# Editing a nanobody against a Phenylobacterium helix-turn-helix regulator

Target, a helix-turn-helix transcriptional regulator from Phenylobacterium sp. (possibly one domain of it): MTTRIDALRFPGPGSDPPPRGSPLLEAAISRRLRVTLSYCDRCGFPTLRRVRPLAIVAGPRGALLIAWCERRRDFRNFRLDRICALRPGSRFPETQGKELADYLGGGWI

Starting nanobody (VHH): QWQLVESGGGLVQAGGSLRLSCTASGFTLEYYAVAWYRQTAGNEREWVAFISFLGFTDYAKSVKGRFTISRDNAKNTVYLQMNSLKPEDTAVYYCATFVIDLDRERVFLYWGQGTPVTVSS

The predicted pose of the binder on its target:
Amino acid sequence: MTTRIDALRFPGPGSDPPPRGSPLLEAAISRRLRVTLSYCDRCGFPTLRRVRPLAIVAGPRGALLIAWCERRRDFRNFRLDRICALRPGSRFPETQGKELADYLGGGWI
Amino acid sequence: QWQLVESGGGLVQAGGSLRLSCTASGFTLEYYAVAWYRQTAGNEREWVAFISFLGFTDYAKSVKGRFTISRDNAKNTVYLQMNSLKPEDTAVYYCATFVIDLDRERVFLYWGQGTPVTVSS
């Protein structure tokens, strides 16, 4: 749904910058490394997610990691503030259907 | 109110260059990821280039090495430098910014109006 933007309020000029990702996550994106995320819910019981990290997108209150989740065999967005730990892994190859381009071209929302 | 306005499109000979601009008003573009898309008549919009708020870039295979996305935060503007243009690059070019819904973990695109580019042989 592309026209709901008017219901969202964002800070104007002079707002604090959004939170940044970790240097390790940024490096994994640029070097095409899989990562295992310890993803924490509100109760602090983490689950492990092995993902191909593709991009970080941000707004004034936080940021999301766009990733291909290997267990789900689908794209998923992860809140950066819920990543309790991450460990880099093996390189991942360019794979049709699992790239940022596929997320961006396969529909938003 | 938010606005994205593309400019810099036009008619160019194959092998030529154009620089497209995407200028935001009503919000600070620096804090948002931006992508360029393009669309030919009767087809879906095709992703072309991406730049994150952190400065990471990525490109569609068909344009890699020929197109460069960059940002000038002082001018609230993102650019697409298009070199070595080919007739198949003919399209309407759109910029879009990424809007997040953190609570739902969802991403939305906010679109500009588009700027036409024609590459003749």

Numbering is sequential along each chain, with no antibody scheme. The site spans target strands that carry A55 to G59, G62 to I66 and R76 to R79, together with the helix bearing target L100, A101 and L104. The binder's CDR3 lies across the strands, while its framework residues Y37 and W47 and its CDR2 residue F50 meet the helix. Every structure, gain, loss and neutral effect described here is a computational estimate, not a measurement.

## CDR2 and CDR3 along the target strands

The first variant is F56M/V107I. In the starting design, F56 in CDR2 rests on target S30, and V107 in CDR3 only grazes target V57, L64, N77, Y103, W108 and I109. Predicted affinity rises, and both edits are carried forward. M56 lies against target A55, and I107 settles onto target V57, L64, I66, N77 and W108. The extra carbon of isoleucine plausibly fills a hydrophobic space, though the gain could come from either edit.

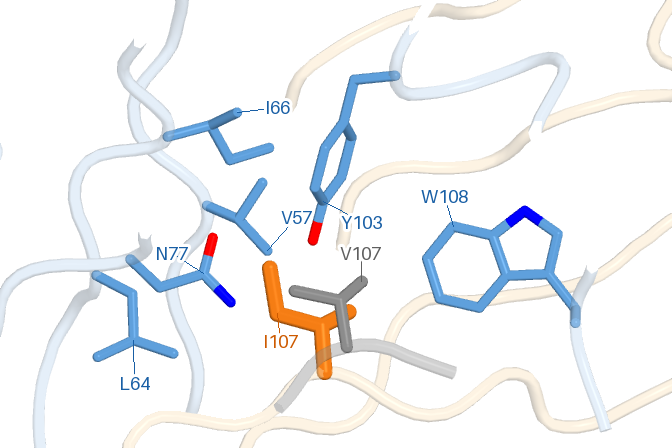
V107I among target V57, L64, I66, N77 and W108, with the old side chain gray, the new one orange and target residues blue. Here and below, any dashes link polar atoms that lie close in one sampled model; the text goes by what most predictions agree on, which may be fewer bonds.

In F53I/L102T, the phenylalanine being replaced touches target P18, R20 and A58, while the leucine covers target R61 to L64 and R79. The pair is predicted to be tolerated, and the best design so far stays as it is. I53 keeps only target A58, and T102 keeps target G62 and R79, which suggests that neither position needs its full bulk.

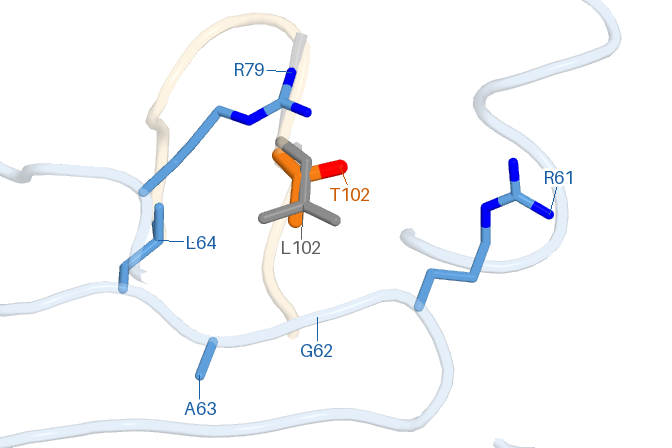
L102T beside target R61, G62, A63, L64 and R79.

M56K/I107Y changes the methionine on target A55 and the isoleucine seated among target V57, L64, I66, N77 and W108. The result is a large predicted loss, and the edits are dropped. The variant has no reliable placement on the target. Tyrosine may be too large for the space at 107, or lysine may suit the nonpolar contact at 56 poorly.

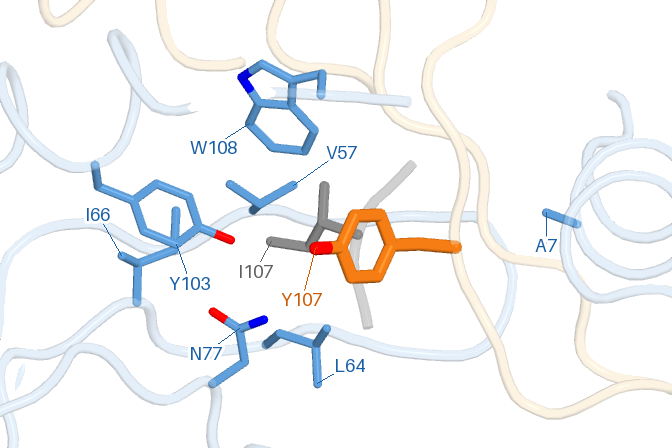
I107Y laid onto the earlier design's pose, near target V57, L64, I66, N77 and W108.

V99W enlarges a CDR3 valine that has no consistent contact with the target. Predicted affinity is about the same, so valine stays. The tryptophan reaches target F10, but this contact away from the strands seems to add little.

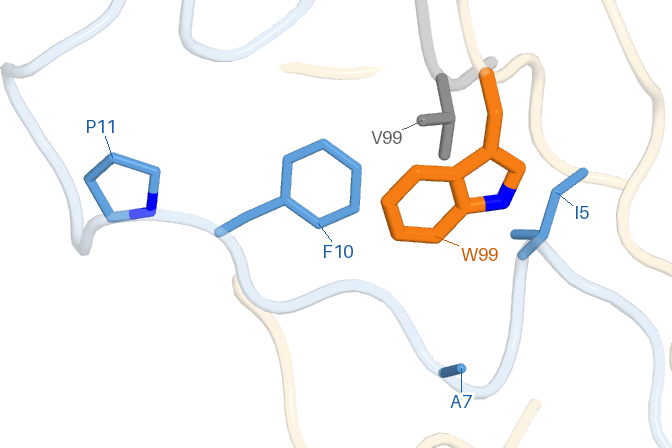
V99W with target I5, A7, F10 and P11.

## Around the target helix at L104

T28I/F98Y alters a CDR1 threonine that brushes target G14 and a CDR3 phenylalanine pressed against target V57, L104 and W108. This variant is expected to be a much weaker binder and is set aside. No dependable bound arrangement emerges. Burying a hydroxyl among nonpolar side chains could be costly, although T28I may also contribute.

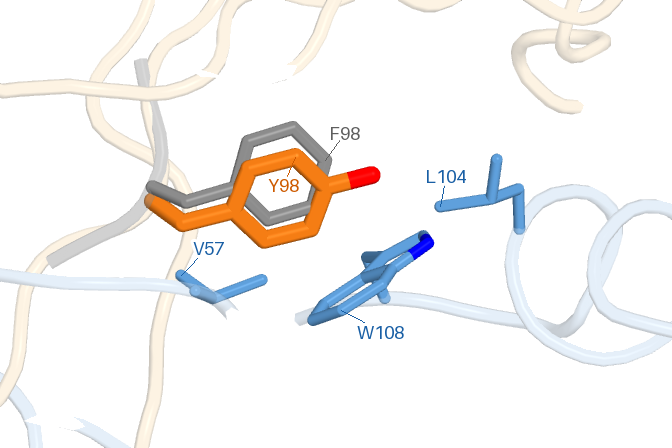
F98Y overlaid on the earlier design's pose, with target V57, L104 and W108.

F50R replaces the CDR2 ring that sits on target L100 and L104. Predicted affinity falls sharply, and F50 is retained. The variant cannot be positioned with confidence. The likely cause is that a charged group facing these leucines gives up its water without finding a partner, while the aromatic packing is lost.

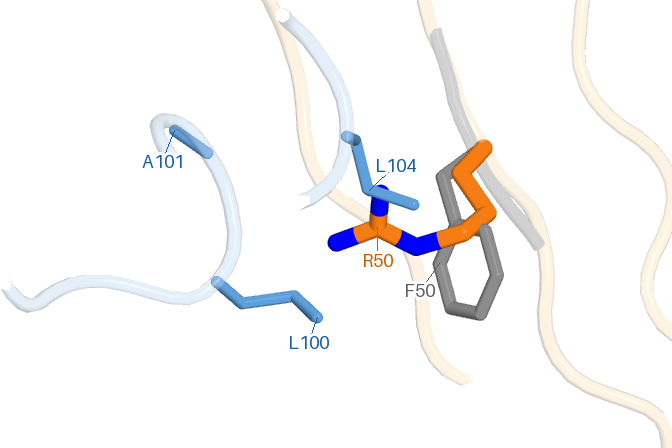
F50R laid onto the earlier design's pose, facing target L100, A101 and L104.

## CDR3 near target L64, N77 and R79

E105Q edits a glutamate that forms salt bridges with target R76 and R82, hydrogen bonds to target Y39 and, through its backbone, bonds to target N77. The edit is predicted to be tolerated, but is not adopted. Glutamine loses the salt bridges, keeps the bonds to target Y39 and N77, and adds one to the N77 backbone. Shape and hydrogen bonding may therefore matter more here than charge.

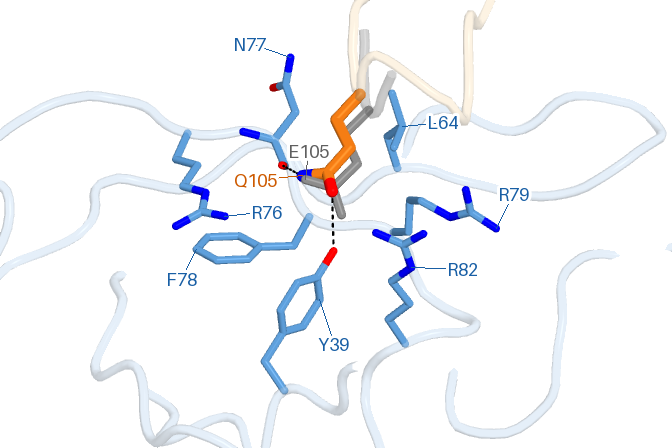
E105Q among target Y39, R76, N77, R79 and R82.

Next is I100Y, at an isoleucine lying over target A58, G59, A63 and L64. Predicted affinity is far lower, so isoleucine stays. The tyrosine still touches target A58, G59 and L64, and it hydrogen bonds to the backbone of target G59 and G62, though it leaves A63. These contacts do not readily explain so large a loss. A long, rigid ring may strain the fit against the strands.

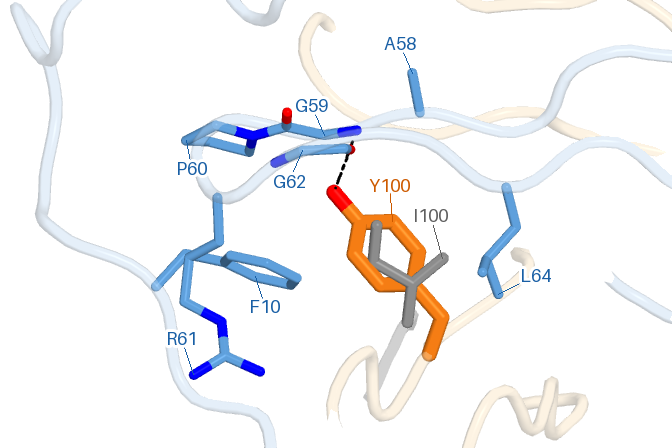
I100Y over target A58, G59, G62 and L64.

D103S removes the aspartate that pairs with target R79. The predicted effect is neutral, and the edit is not kept. The salt bridge disappears, as does the backbone bond from binder L102 to target R79, while the serine backbone bonds to target R42. Either the new bond compensates or the salt bridge is worth little.

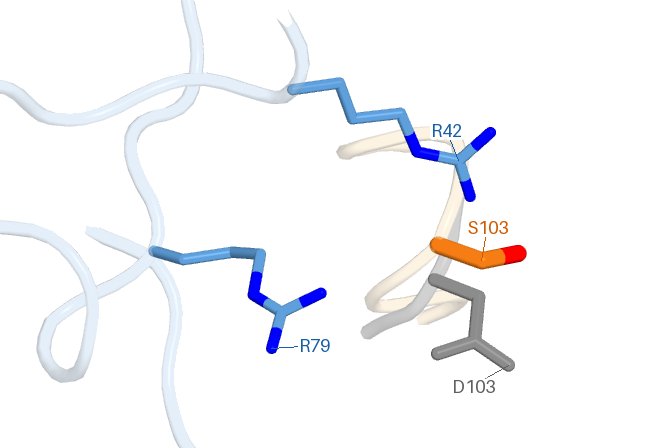
D103S with target R42 and R79.

I107H changes only the isoleucine that contacts target V57, L64, I66, N77 and W108. It is predicted to be severely damaging and is discarded. The modelled complex is too uncertain to give contacts. A polar, flat ring probably fits this largely hydrophobic spot badly, in line with the earlier variant containing I107Y.

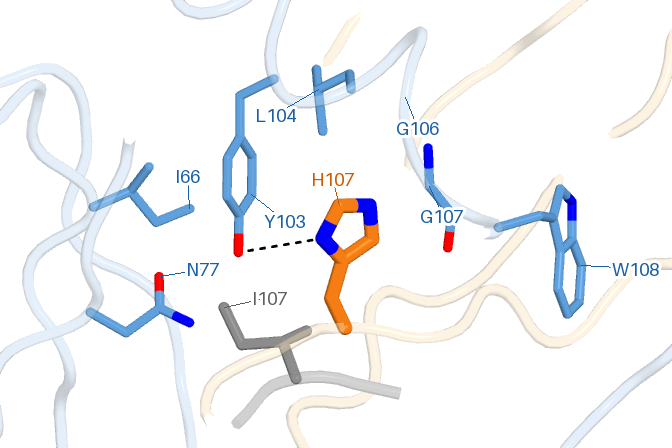
I107H near target I66, N77, Y103, L104 and W108.

E105W returns to the glutamate held by target Y39, R76, N77 and R82. A large predicted loss follows, and E105 remains. Tryptophan merely leans on target R79, with the hydrogen bonds and salt bridges gone. Since glutamine is tolerated, lost hydrogen bonds or excess bulk are likelier causes than lost charge.

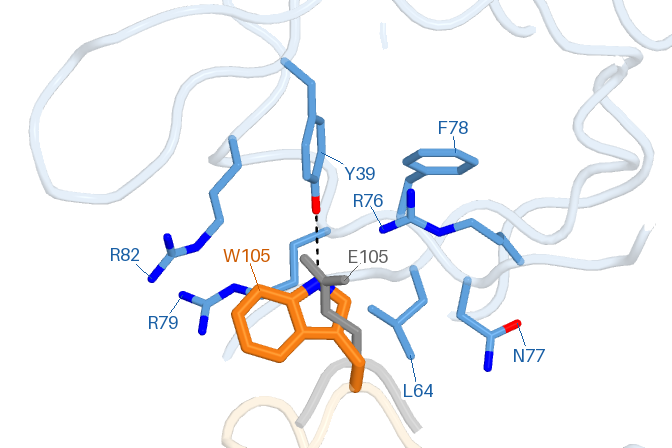
E105W among target Y39, R76, N77, R79 and R82.

D58Q/R106L involves residues at the fringe of the interface: D58 in CDR2 skims target L100 and A101, and R106 skims target L64 and N77. Predicted affinity falls steeply, and neither edit is kept. There is no trustworthy pose, and such light original contacts do not account for the result. Either edit might disturb the shape of its loop.

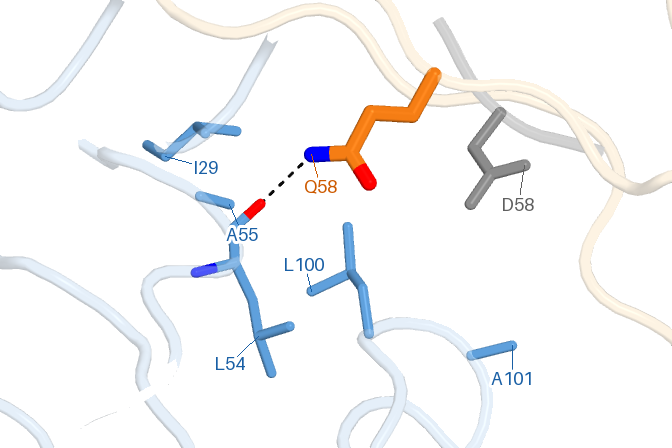
D58Q near target I29, L54, A55, L100 and A101.

R106K changes that same arginine, in marginal contact with target L64 and N77, on its own. The variant is expected to be a much stronger binder and becomes the best design so far. Lysine touches the same residues just as lightly. Elsewhere, binder F98, I107 and L109 gain contact with target I109, while binder Y37 and F98 leave target W108. Similar shifts occur in neutral and damaging variants, so the contacts leave this gain unexplained.

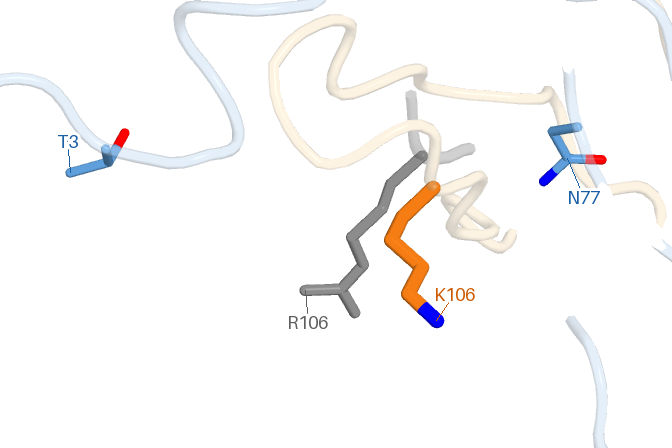
R106K with target T3 and N77.

## CDR1 and the flanks of CDR3

In Y32D/F98L, the CDR1 tyrosine starts out against target L8 and F10, bonded to the L8 backbone, and the phenylalanine meets target V57, L104 and I109. Predicted affinity holds roughly level, and the pair is not carried forward. D32 forms a salt bridge with target R9, and binder F27 and T28 pick up target R9 and F10, respectively. L98 keeps target V57 and I109. The new CDR1 contacts may offset those given up.

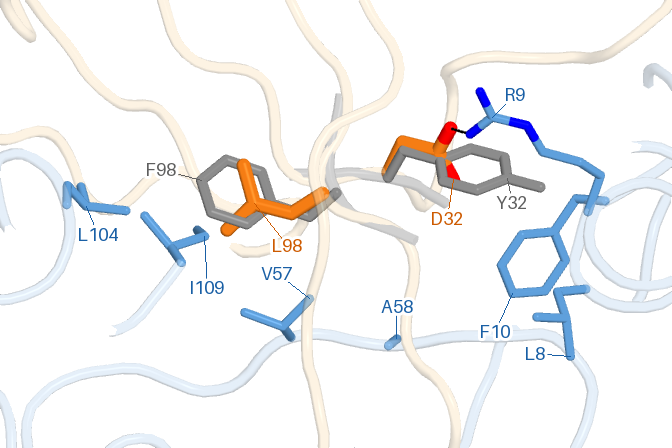
F98L and Y32D with target L8, R9, F10, V57, L104 and I109.

E30S shortens a CDR1 glutamate that makes no lasting target contact. There is no clear predicted gain or loss, so E30 stays. Serine is likewise out of contact, which probably explains the indifference, although binder M56 loses its contact with target A55.

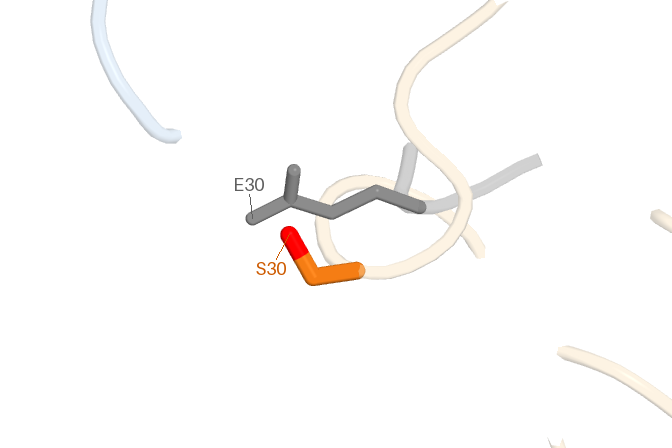
E30S, with no target residue close enough to be drawn.

F98L now appears alone, replacing the ring against target V57, L104 and I109. It is predicted to be tolerated, and the best design so far keeps phenylalanine. Leucine retains target V57 and I109 but no longer reaches L104. A smaller hydrophobic side chain appears sufficient.

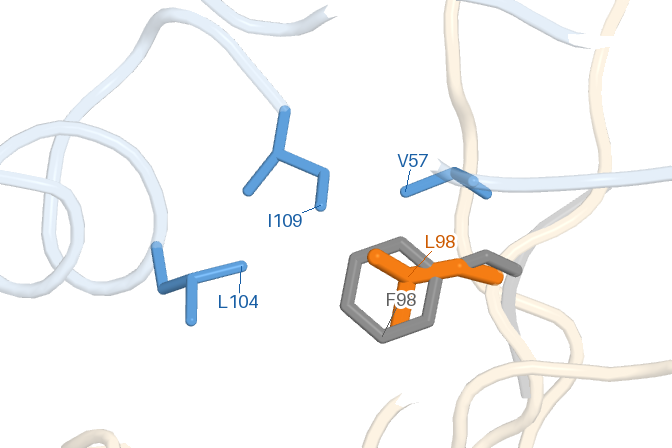
F98L beside target V57, L104 and I109.

V99I/I107V lengthens a valine that now touches target L8 and shortens the isoleucine on target V57, L64, I66, N77 and I109. Predicted affinity is lower, and the variant is dropped. I99 contacts target I5 and F10, while V107 is left with just target W108. Poorer filling at 107 would agree with the first variant, but neither comparison separates the valine-isoleucine exchange from its accompanying edit.

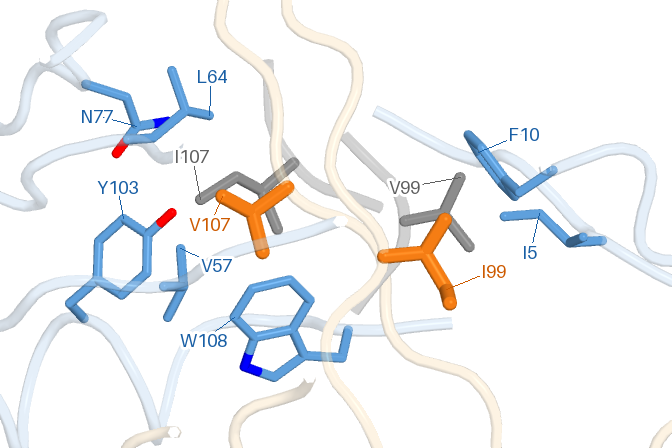
I107V and V99I with target I5, F10, V57, L64, N77 and W108.

## CDR2 beside target R20

F53H exchanges the ring that lies against target P18, R20 and A58. The edit is predicted to be advantageous and is carried forward. Histidine hydrogen bonds to the backbone of target R20 and sits along target I56, V57 and A58. Binder Y32 also gains target G59, and binder M56 gains target I29. A ring that both packs and satisfies a backbone polar group plausibly suits this spot better than purely nonpolar phenylalanine or isoleucine.

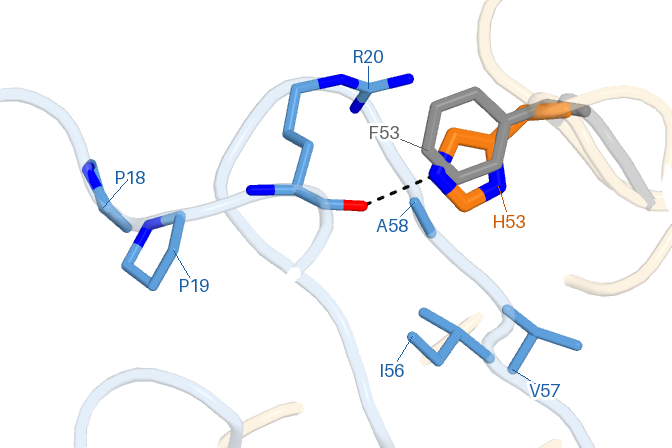
F53H with target P18, R20, I56, V57 and A58.

## The whole interface

The best design overall is F53H/F56M/R106K/V107I, with a confidently modelled interface and far higher predicted affinity than the start.

Final sequence: QWQLVESGGGLVQAGGSLRLSCTASGFTLEYYAVAWYRQTAGNEREWVAFISHLGMTDYAKSVKGRFTISRDNAKNTVYLQMNSLKPEDTAVYYCATFVIDLDREKIFLYWGQGTPVTVSS

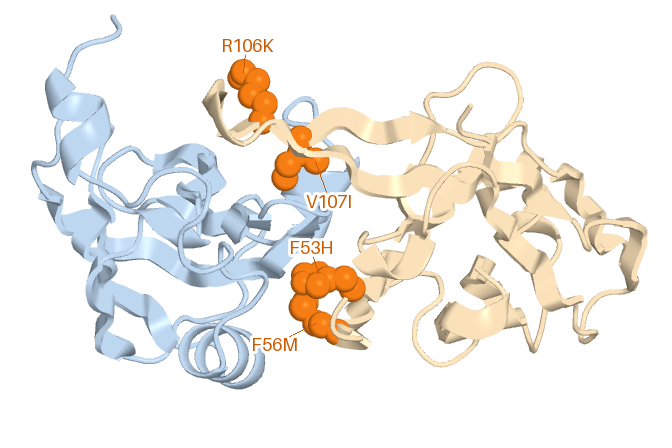
The final complex, with the target pale blue, the binder pale orange and side chains that differ from the start as orange spheres.

The predictions favor a hydrophobic center over target V57, L64 and L104, built from binder F50, F98, I100 and I107 and flanked by the untested framework residues Y37 and W47. Of the residues tried, isoleucine fares best at binder 100 and 107, phenylalanine is preferred at 50, and either phenylalanine or leucine serves at 98.

Around that center, they favor polar side chains that fit closely: histidine at binder 53 for the backbone of target R20, and glutamate or glutamine at binder 105 for target Y39 and N77. Lysine is strongly preferred to arginine at binder 106, for no evident structural reason. Methionine at 56 belongs to a favorable pair but is never tested alone. The salt bridging at either binder 103 or 105 can be given up, and single edits at 30 and 99 make little predicted difference.

The changes to avoid, by these predictions, are arginine at binder 50, tyrosine at 100, tryptophan at 105 and histidine at 107. Tyrosine at 98 or 107, valine at 107 and leucine at 106 are also suspect, though each loses only in the company of another edit. Overall, the models favor keeping charge and polar rings out of the hydrophobic center and placing hydrogen bonds along its rim.